The target is a tetratricopeptide repeat protein from Lysinibacillus, or possibly one domain of it. Its site is a largely helical surface with a few adjoining loops, and the binder is an antibody Fv.

Target sequence: MLKNLEQLILSGNFKDAEALYHKIDFQQFHDQLISIAYDNSNILYYTFLHYLLIKEESVELHNLAFSLFVNALTPIEGAYHCALFHAERLVALTNEQDPETLEHLLFLSEVPDKLVSNEKALETCHKILALDPGNKYAKETFKKLAKKK

Starting design: VH: EVQLLESGGGLVQPGGSLRLSCAASGFPFRGISMSWVRQAPGKGLEWVSSILDFLGLTYYADSVKGRFTISRDNSKNTLYLQMNSLRAEDTAVYYCARPDDSSSGNGALNLVWGQGTTVTVSS VL: QAVLTQPASLSASPGASASLTCTLRSGINVGDYAIYWYQQKPGSPPQYLLRYRSDSWKQQGSGVPSRFSGSKDASANAGILLISGLQSEDEADYYCMINDNLQLVFGGGTKLTVL

Predicted starting complex, target first:
Amino acid sequence: MLKNLEQLILSGNFKDAEALYHKIDFQQFHDQLISIAYDNSNILYYTFLHYLLIKEESVELHNLAFSLFVNALTPIEGAYHCALFHAERLVALTNEQDPETLEHLLFLSEVPDKLVSNEKALETCHKILALDPGNKYAKETFKKLAKKK
Amino acid sequence: EVQLLESGGGLVQPGGSLRLSCAASGFPFRGISMSWVRQAPGKGLEWVSSILDFLGLTYYADSVKGRFTISRDNSKNTLYLQMNSLRAEDTAVYYCARPDDSSSGNGALNLVWGQGTTVTVSS
Amino acid sequence: QAVLTQPASLSASPGASASLTCTLRSGINVGDYAIYWYQQKPGSPPQYLLRYRSDSWKQQGSGVPSRFSGSKDASANAGILLISGLQSEDEADYYCMINDNLQLVFGGGTKLTVL
Repeated sequence: MLKNLEQLILSGNFKDAEALYHKIDFQQFHDQLISIAYDNSNILYYTFLHYLLIKEESVELHNLAFSLFVNALTPIEGAYHCALFHAERLVALTNEQDPETLEHLLFLSEVPDKLVSNEKALETCHKILALDPGNKYAKETFKKLAKKK
Repeated sequence: EVQLLESGGGLVQPGGSLRLSCAASGFPFRGISMSWVRQAPGKGLEWVSSILDFLGLTYYADSVKGRFTISRDNSKNTLYLQMNSLRAEDTAVYYCARPDDSSSGNGALNLVWGQGTTVTVSS
Repeated sequence: QAVLTQPASLSASPGASASLTCTLRSGINVGDYAIYWYQQKPGSPPQYLLRYRSDSWKQQGSGVPSRFSGSKDASANAGILLISGLQSEDEADYYCMINDNLQLVFGGGTKLTVL
């Protein structure tokens, strides 16, 4: 069943792939999609997510798209730029009130492409710590960036 | 020159704990998934755990789940394996591994391995 | 039941070919997986050789001679590592691996002896 999902995506049969997507648990779908993309960094795995997002936008699918680009699809040129798109959309959808989505911006401040400026990263750390004062990731990022000054 | 250097192995009694470290150099550590693989004396390779470079994405072999914790500190370019409730069957050389980040194609499981650190669990 | 099964040992003469198999258990299909191969010499960590999913989706490790190649035997549900023109330095342990839903699974390894 789940290997059938890969075949349907790679053949462009997104309608049937969507039917399988609805039959399985989201965490199972998430893990399967990332796993098959690790074996083959094919843009069609993202294109299927985009097909789903067009029909019904969700935080879960944007999170998966971000994870796909920063883990399995990193060999694709522009992957971190695509991840930034989804991270910014996640932040907008959650009205900057979700520390987890804000952490996506911190992650992108550390990637080689320098997609999130140090100034933006510090601002983001302040937002995270206002919502979750014990957030270790924001604390460590703040310390790191303050020393570069 | 890419280097992976494991440390923290040693002799420990059953039920004890150890923390293994893997110091990485010569490549951008951020964005790279990391794994631990072990090999018992005279035996084959056994995957232990992997961590993707995003919070909360860790994976464990059933044999170590609940006892071992993988983590990374990107500020120190270091991968860790906290091993608790150690058993005799955990005796092995522990390797850290990462994908080869060359432009060698799709699939990020072309593993580059460290030299390993030895853990011996005996009374 | 082991997920990947490799014969424990294999012997072949210098200059000959060796065909190392990696058989997947019933219930999973070799056609659905990239098969990764590693070489390990005594006292050393494993070294990546190649991966094979299909002729369109394969990759040779850096510096790995072209006499090492991967394929699949669908009727046997197996990945195959072919080593042609065997040399004494090819004597080593060989492991296959698959990625099974973000869990890595190794075969038991084959000790290749070049006599």

Binder residues are marked heavy or light, and numbering is sequential along each chain. All structures and binding changes here are computed predictions, not measurements.

Problem. Light Asn101 hydrogen-bonds through its backbone to target Ser35. Would light N101D be likely to loosen the binder's hold?

Solution. Yes, a weaker hold is predicted, so the start remains the working design. The backbone bond survives, which suggests that the cost lies in bringing a negative charge near target Asp31.

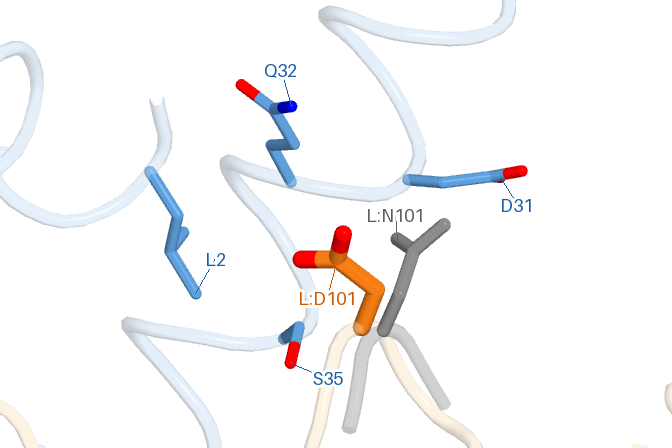
Light N101D near target Asp31, Gln32 and Ser35, with the old side chain gray, the new one orange and target residues blue. Only one of the repeated predictions is pictured each time, with dashes for its possible hydrogen bonds; a bond that most other predictions lack is treated as absent in the text.

Problem. Light Leu102 lies against target Asp31, Ile34, Ser35 and Tyr38, with a backbone hydrogen bond to Ser35. Determine whether light L102F retains, exceeds or falls short of the working design's predicted binding.

Solution. It falls far short and is dropped. The mutant cannot be placed reliably on the target, so its contacts are unknown. A rigid ring may not fit the space leucine occupies.

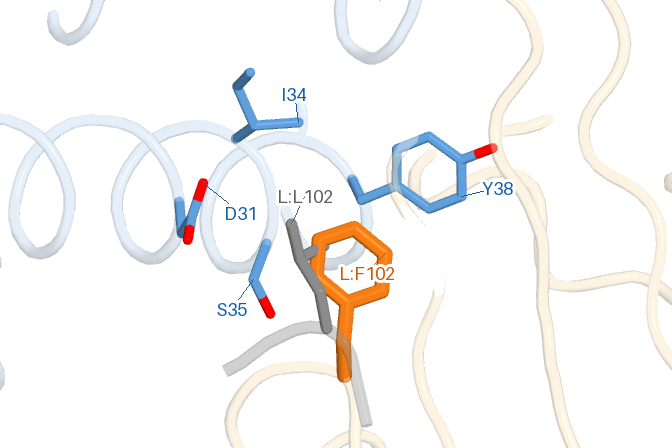
Light L102F with target Asp31, Ile34, Ser35 and Tyr38.

Problem. Heavy Leu109, in CDR-H3, has no consistent contact with the target. After heavy L109T, does predicted binding go down?

Solution. Yes, sharply, and leucine stays. No dependable bound arrangement emerges, so contacts cannot explain the loss. Leucine may support the loop in a way that the smaller, polar threonine cannot.

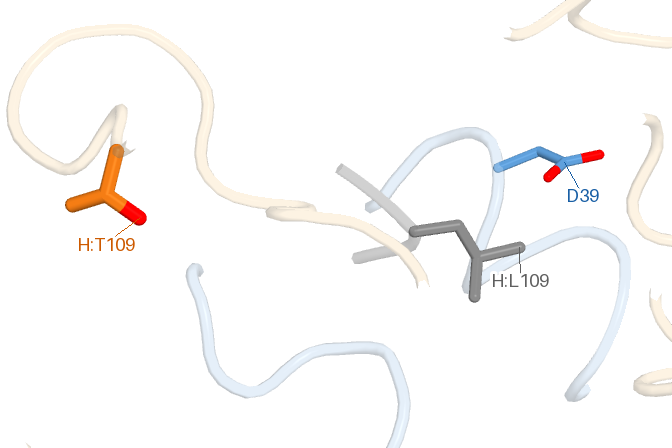
Heavy L109T laid onto the earlier design's pose, with target Asp39.

Problem. Heavy Phe54, in CDR-H2, nestles against target Phe66, His104 and Phe107. Might heavy F54Y be expected to bind more poorly?

Solution. Yes, poorer binding is expected, and phenylalanine stays. Tyrosine keeps those neighbours, adds target Val70 and hydrogen-bonds to His104, while light Leu102 loses touch with target Asp31. Burying a hydroxyl in this largely nonpolar patch may cost more than the new bond repays.

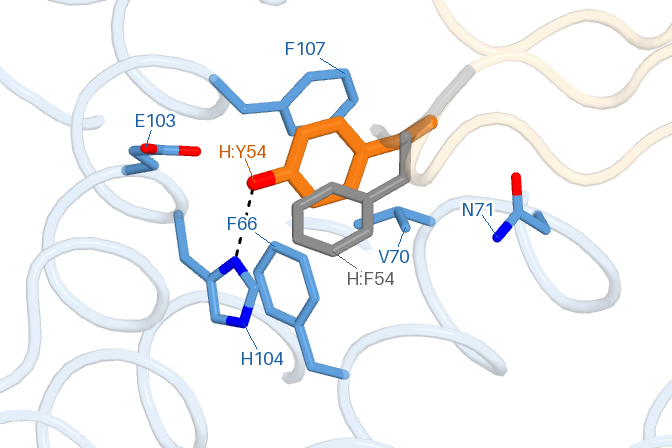
Heavy F54Y with target Phe66, Val70, His104 and Phe107.

Problem. Light Ala34, in CDR-L1, rests against target Asp39. Is light A34G an upgrade?

Solution. Yes, it is a predicted upgrade and enters the working design. Glycine makes a backbone hydrogen bond to Asp39, perhaps because removing the methyl group lets the carboxylate approach. Elsewhere, heavy Ser75 meets and hydrogen-bonds to target Glu140, while light Asn99 loses its bond to the backbone of target Ser35.

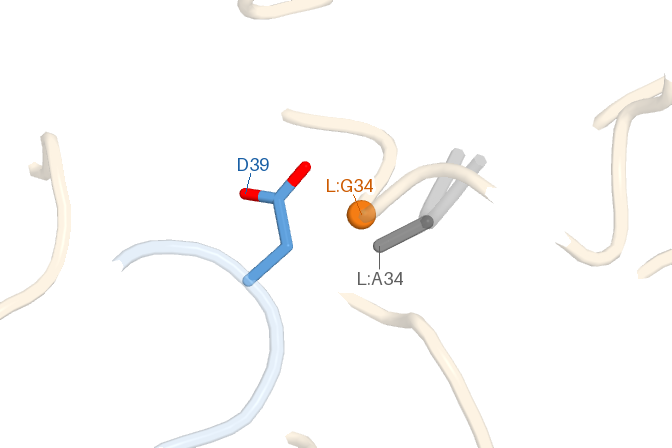
Light A34G with target Asp39.

Problem. Heavy Gly105, in CDR-H3, makes no lasting target contact. With heavy G105L, would the modelled binder hold on more firmly?

Solution. No, it is predicted to hold far less firmly, so glycine stays. Leucine only grazes target Pro75, and the bond from light Gly34 to target Asp39 disappears. The loop may need glycine's small size or backbone freedom to seat the binder.

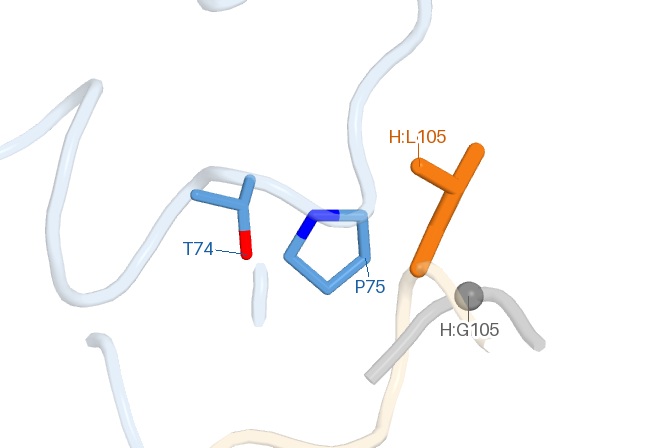
Heavy G105L with target Thr74 and Pro75.

Problem. Heavy Tyr59, in CDR-H2, touches target Asp31 and hydrogen-bonds to it. Is heavy Y59R likely to compromise the hold?

Solution. No, the predicted hold stays about the same, and the working design keeps tyrosine. Arginine lies against target Gln27 and Asp31 and forms a salt bridge with the latter. One polar partner for the carboxylate seems to serve as well as the other.

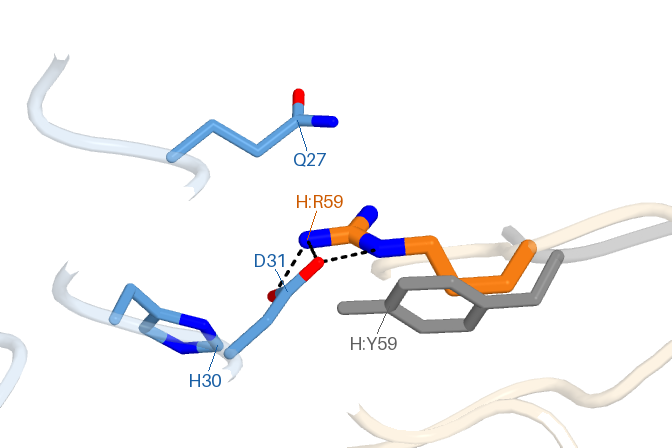
Heavy Y59R with target Gln27, His30 and Asp31.

Problem. Heavy Leu57, in CDR-H2, only brushes target Gln27 and His30. Decide whether heavy L57Y matches, exceeds or trails the working design in computed binding.

Solution. It exceeds it, and the replacement is carried forward. Tyrosine settles against both residues, probably because its ring reaches farther and better suits their polar side chains. Heavy Ser75 gains contact with target Lys136, heavy Asn106 meets target Pro75, and light Asn99 regains its bond to the target backbone. Target Glu140 loses its hydrogen bond to heavy Ser75 but is no longer close to the like charge of heavy Asp73.

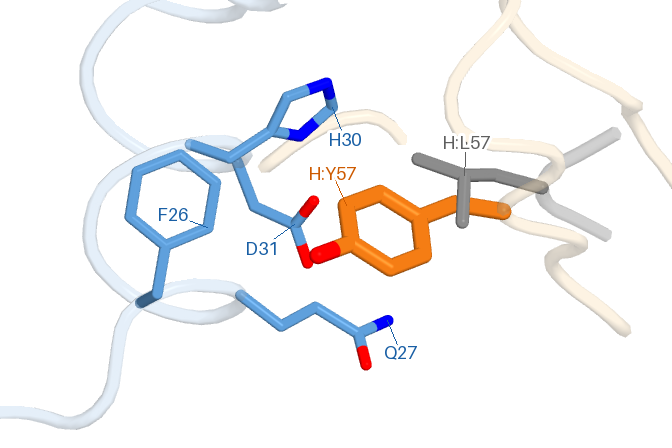
Heavy L57Y with target Phe26, Gln27, His30 and Asp31.

Problem. Heavy Ser33, in CDR-H1, makes a backbone hydrogen bond to target Asn71. Does predicted binding drop after heavy S33F?

Solution. No, it rises, and this mutant becomes the working design. Phenylalanine gives up the bond and touches target Tyr38 and Asn71 only lightly. Light Asn99 now packs against target Ser35, while heavy Asn106 leaves target Pro75. These contacts do not readily explain the gain, though the ring might brace the binder's own loops.

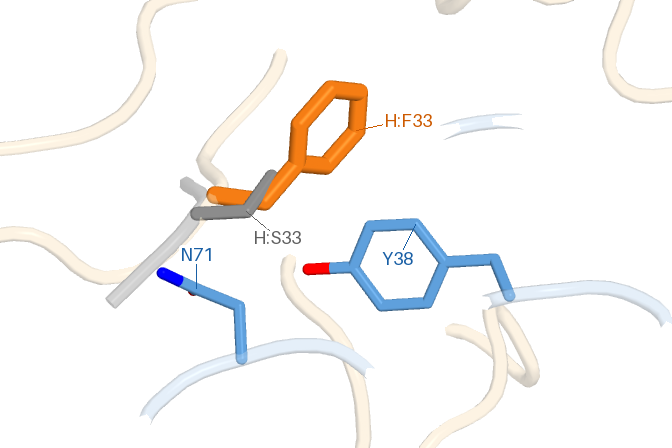
Heavy S33F with target Tyr38 and Asn71.

Problem. Light Leu102, in CDR-L3, still sits against target Asp31, Ile34, Ser35 and Tyr38. Should light L102M be expected to bind less well?

Solution. No, similar binding is expected, and leucine is kept. Methionine covers the same residues and makes a backbone bond to Ser35. Light Asn99 loses its packing on Ser35 and its bond to that residue's backbone, and heavy Ile32 parts from target Phe107. A flexible chain can probably adapt to this space where phenylalanine's ring cannot.

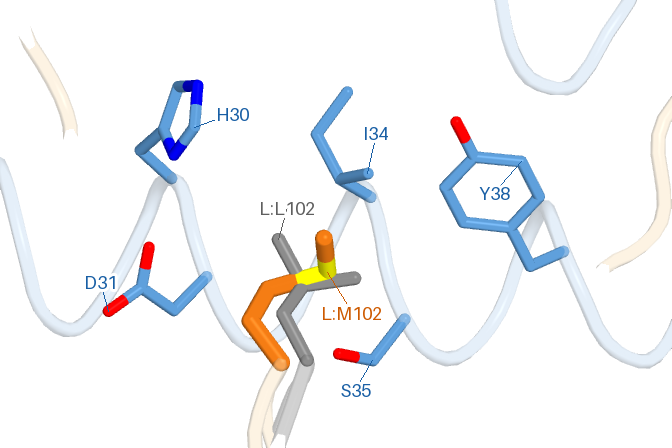
Light L102M with target Asp31, Ile34, Ser35 and Tyr38.

Problem. Heavy Asp53, in CDR-H2, has no regular partner on the target. Is heavy D53W a step up?

Solution. No, the prediction is more of a sideways step, and aspartate stays. Tryptophan lies against target Phe107 and Tyr137, but heavy Arg30 loses its contact and salt bridge with target Glu103. The gain and loss may cancel.

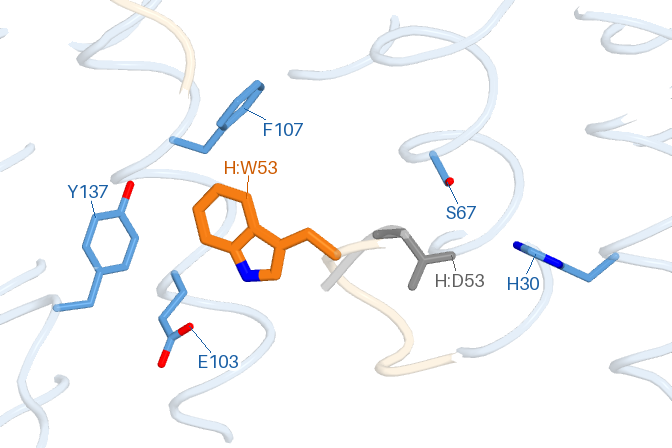
Heavy D53W with target Glu103, Phe107 and Tyr137.

Problem. Light Asn99, in CDR-L3, touches target Ser35 and hydrogen-bonds to both its side chain and its backbone. Given light N99Q, would the modelled grip be firmer?

Solution. No, it is predicted to be about as firm, so asparagine remains. Glutamine keeps these interactions and adds a hydrogen bond to target Asp39. That may be offset as light Trp57 loses contact with target Tyr38, and light Leu102 with target Asp31.

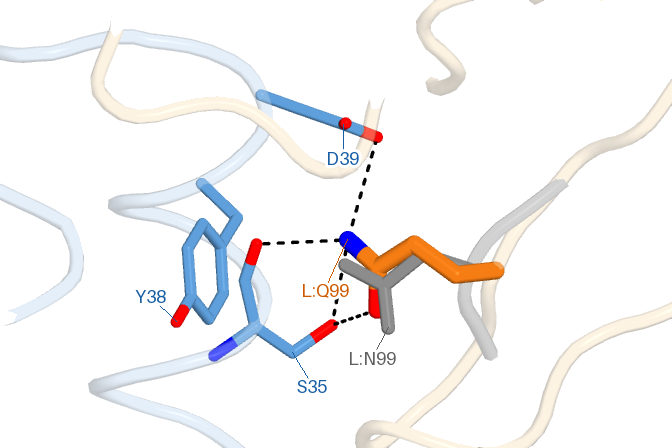
Light N99Q with target Ser35, Tyr38 and Asp39.

Problem. Heavy Leu55, in CDR-H2, does not consistently touch the target. Would heavy L55G be likely to weaken the hold?

Solution. No, the hold is predicted to tighten, and the replacement is kept. Glycine just skims target Asn63, but neighbouring heavy Phe54 gains a backbone hydrogen bond to that residue. Glycine may let the loop bend into position. The gain comes despite heavy Arg30 losing its salt bridge with target Glu103 and light Trp57 leaving target Tyr38.

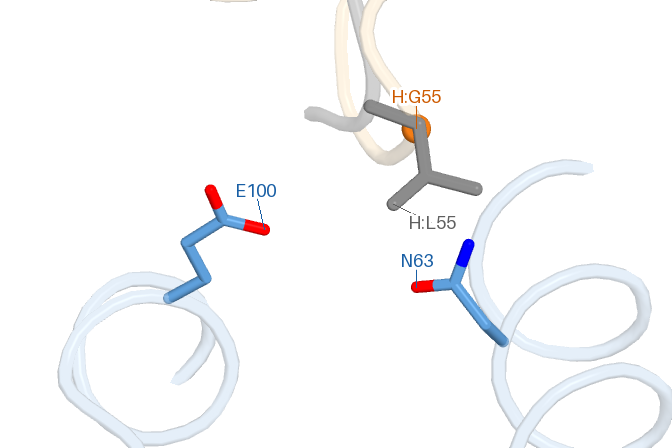
Heavy L55G with target Asn63 and Glu100.

Problem. Heavy Ala108, in CDR-H3, makes glancing contact with target Tyr38. Determine whether heavy A108R retains, exceeds or falls short of the working design's predicted binding.

Solution. It falls short, and alanine stays. Arginine reaches across target Tyr38 and Pro75, but heavy Phe54 loses its bond to target Asn63, and light Arg53 its packing against target Asp39. The added bulk may nudge the binder out of position.

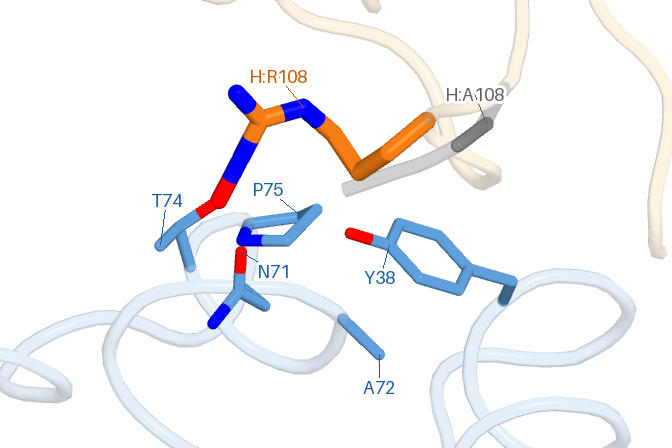
Heavy A108R with target Tyr38, Asn71 and Pro75.

The best design of the series combines light A34G with heavy L57Y, S33F and L55G, and its predicted binding is far better than that of the start.

Final design: VH: EVQLLESGGGLVQPGGSLRLSCAASGFPFRGIFMSWVRQAPGKGLEWVSSILDFGGYTYYADSVKGRFTISRDNSKNTLYLQMNSLRAEDTAVYYCARPDDSSSGNGALNLVWGQGTTVTVSS VL: QAVLTQPASLSASPGASASLTCTLRSGINVGDYGIYWYQQKPGSPPQYLLRYRSDSWKQQGSGVPSRFSGSKDASANAGILLISGLQSEDEADYYCMINDNLQLVFGGGTKLTVL

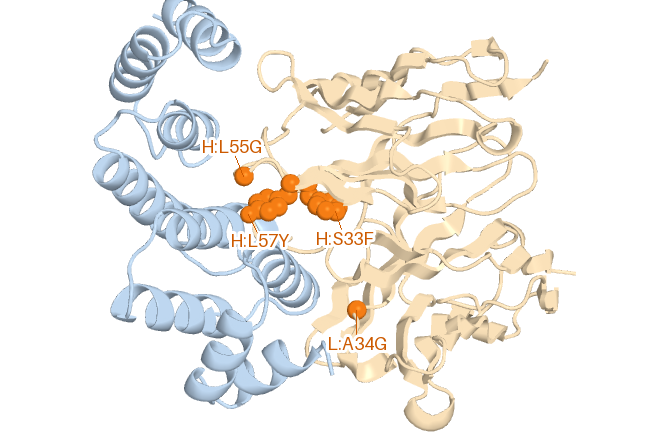
The whole final complex, with the target pale blue, the binder pale orange and side chains that differ from the start as orange spheres.

On the heavy chain, the predictions favor aromatic rings: Phe54 against target Phe66, Val70, His104 and Phe107, Tyr57 against target Gln27 and His30, and Phe33 despite its slight contact. Heavy 59 can meet target Asp31 with tyrosine or arginine. Heavy Phe29 covers target Tyr80, Phe107, Val111 and Pro112, and heavy Arg30 pairs with target Glu110, though neither position is varied here.

On the light chain, they favor leucine or methionine at 102 beside target Ile34 and Tyr38, and neutral amides at 99 and 101 around target Ser35. Light Gly34, Tyr36 and Arg53 hydrogen-bond to target Asp39, and the arginine also pairs with target Glu6.

Small residues are favored at light 34 and heavy 55, 105 and 108. The predictions argue against bulk at those positions, a ring at light 102, an acid at light 101, a hydroxyl on heavy Phe54 and threonine in place of heavy Leu109, which rests on target Tyr38 in the final model. Extra contacts at one position often bring no predicted benefit when others are lost elsewhere.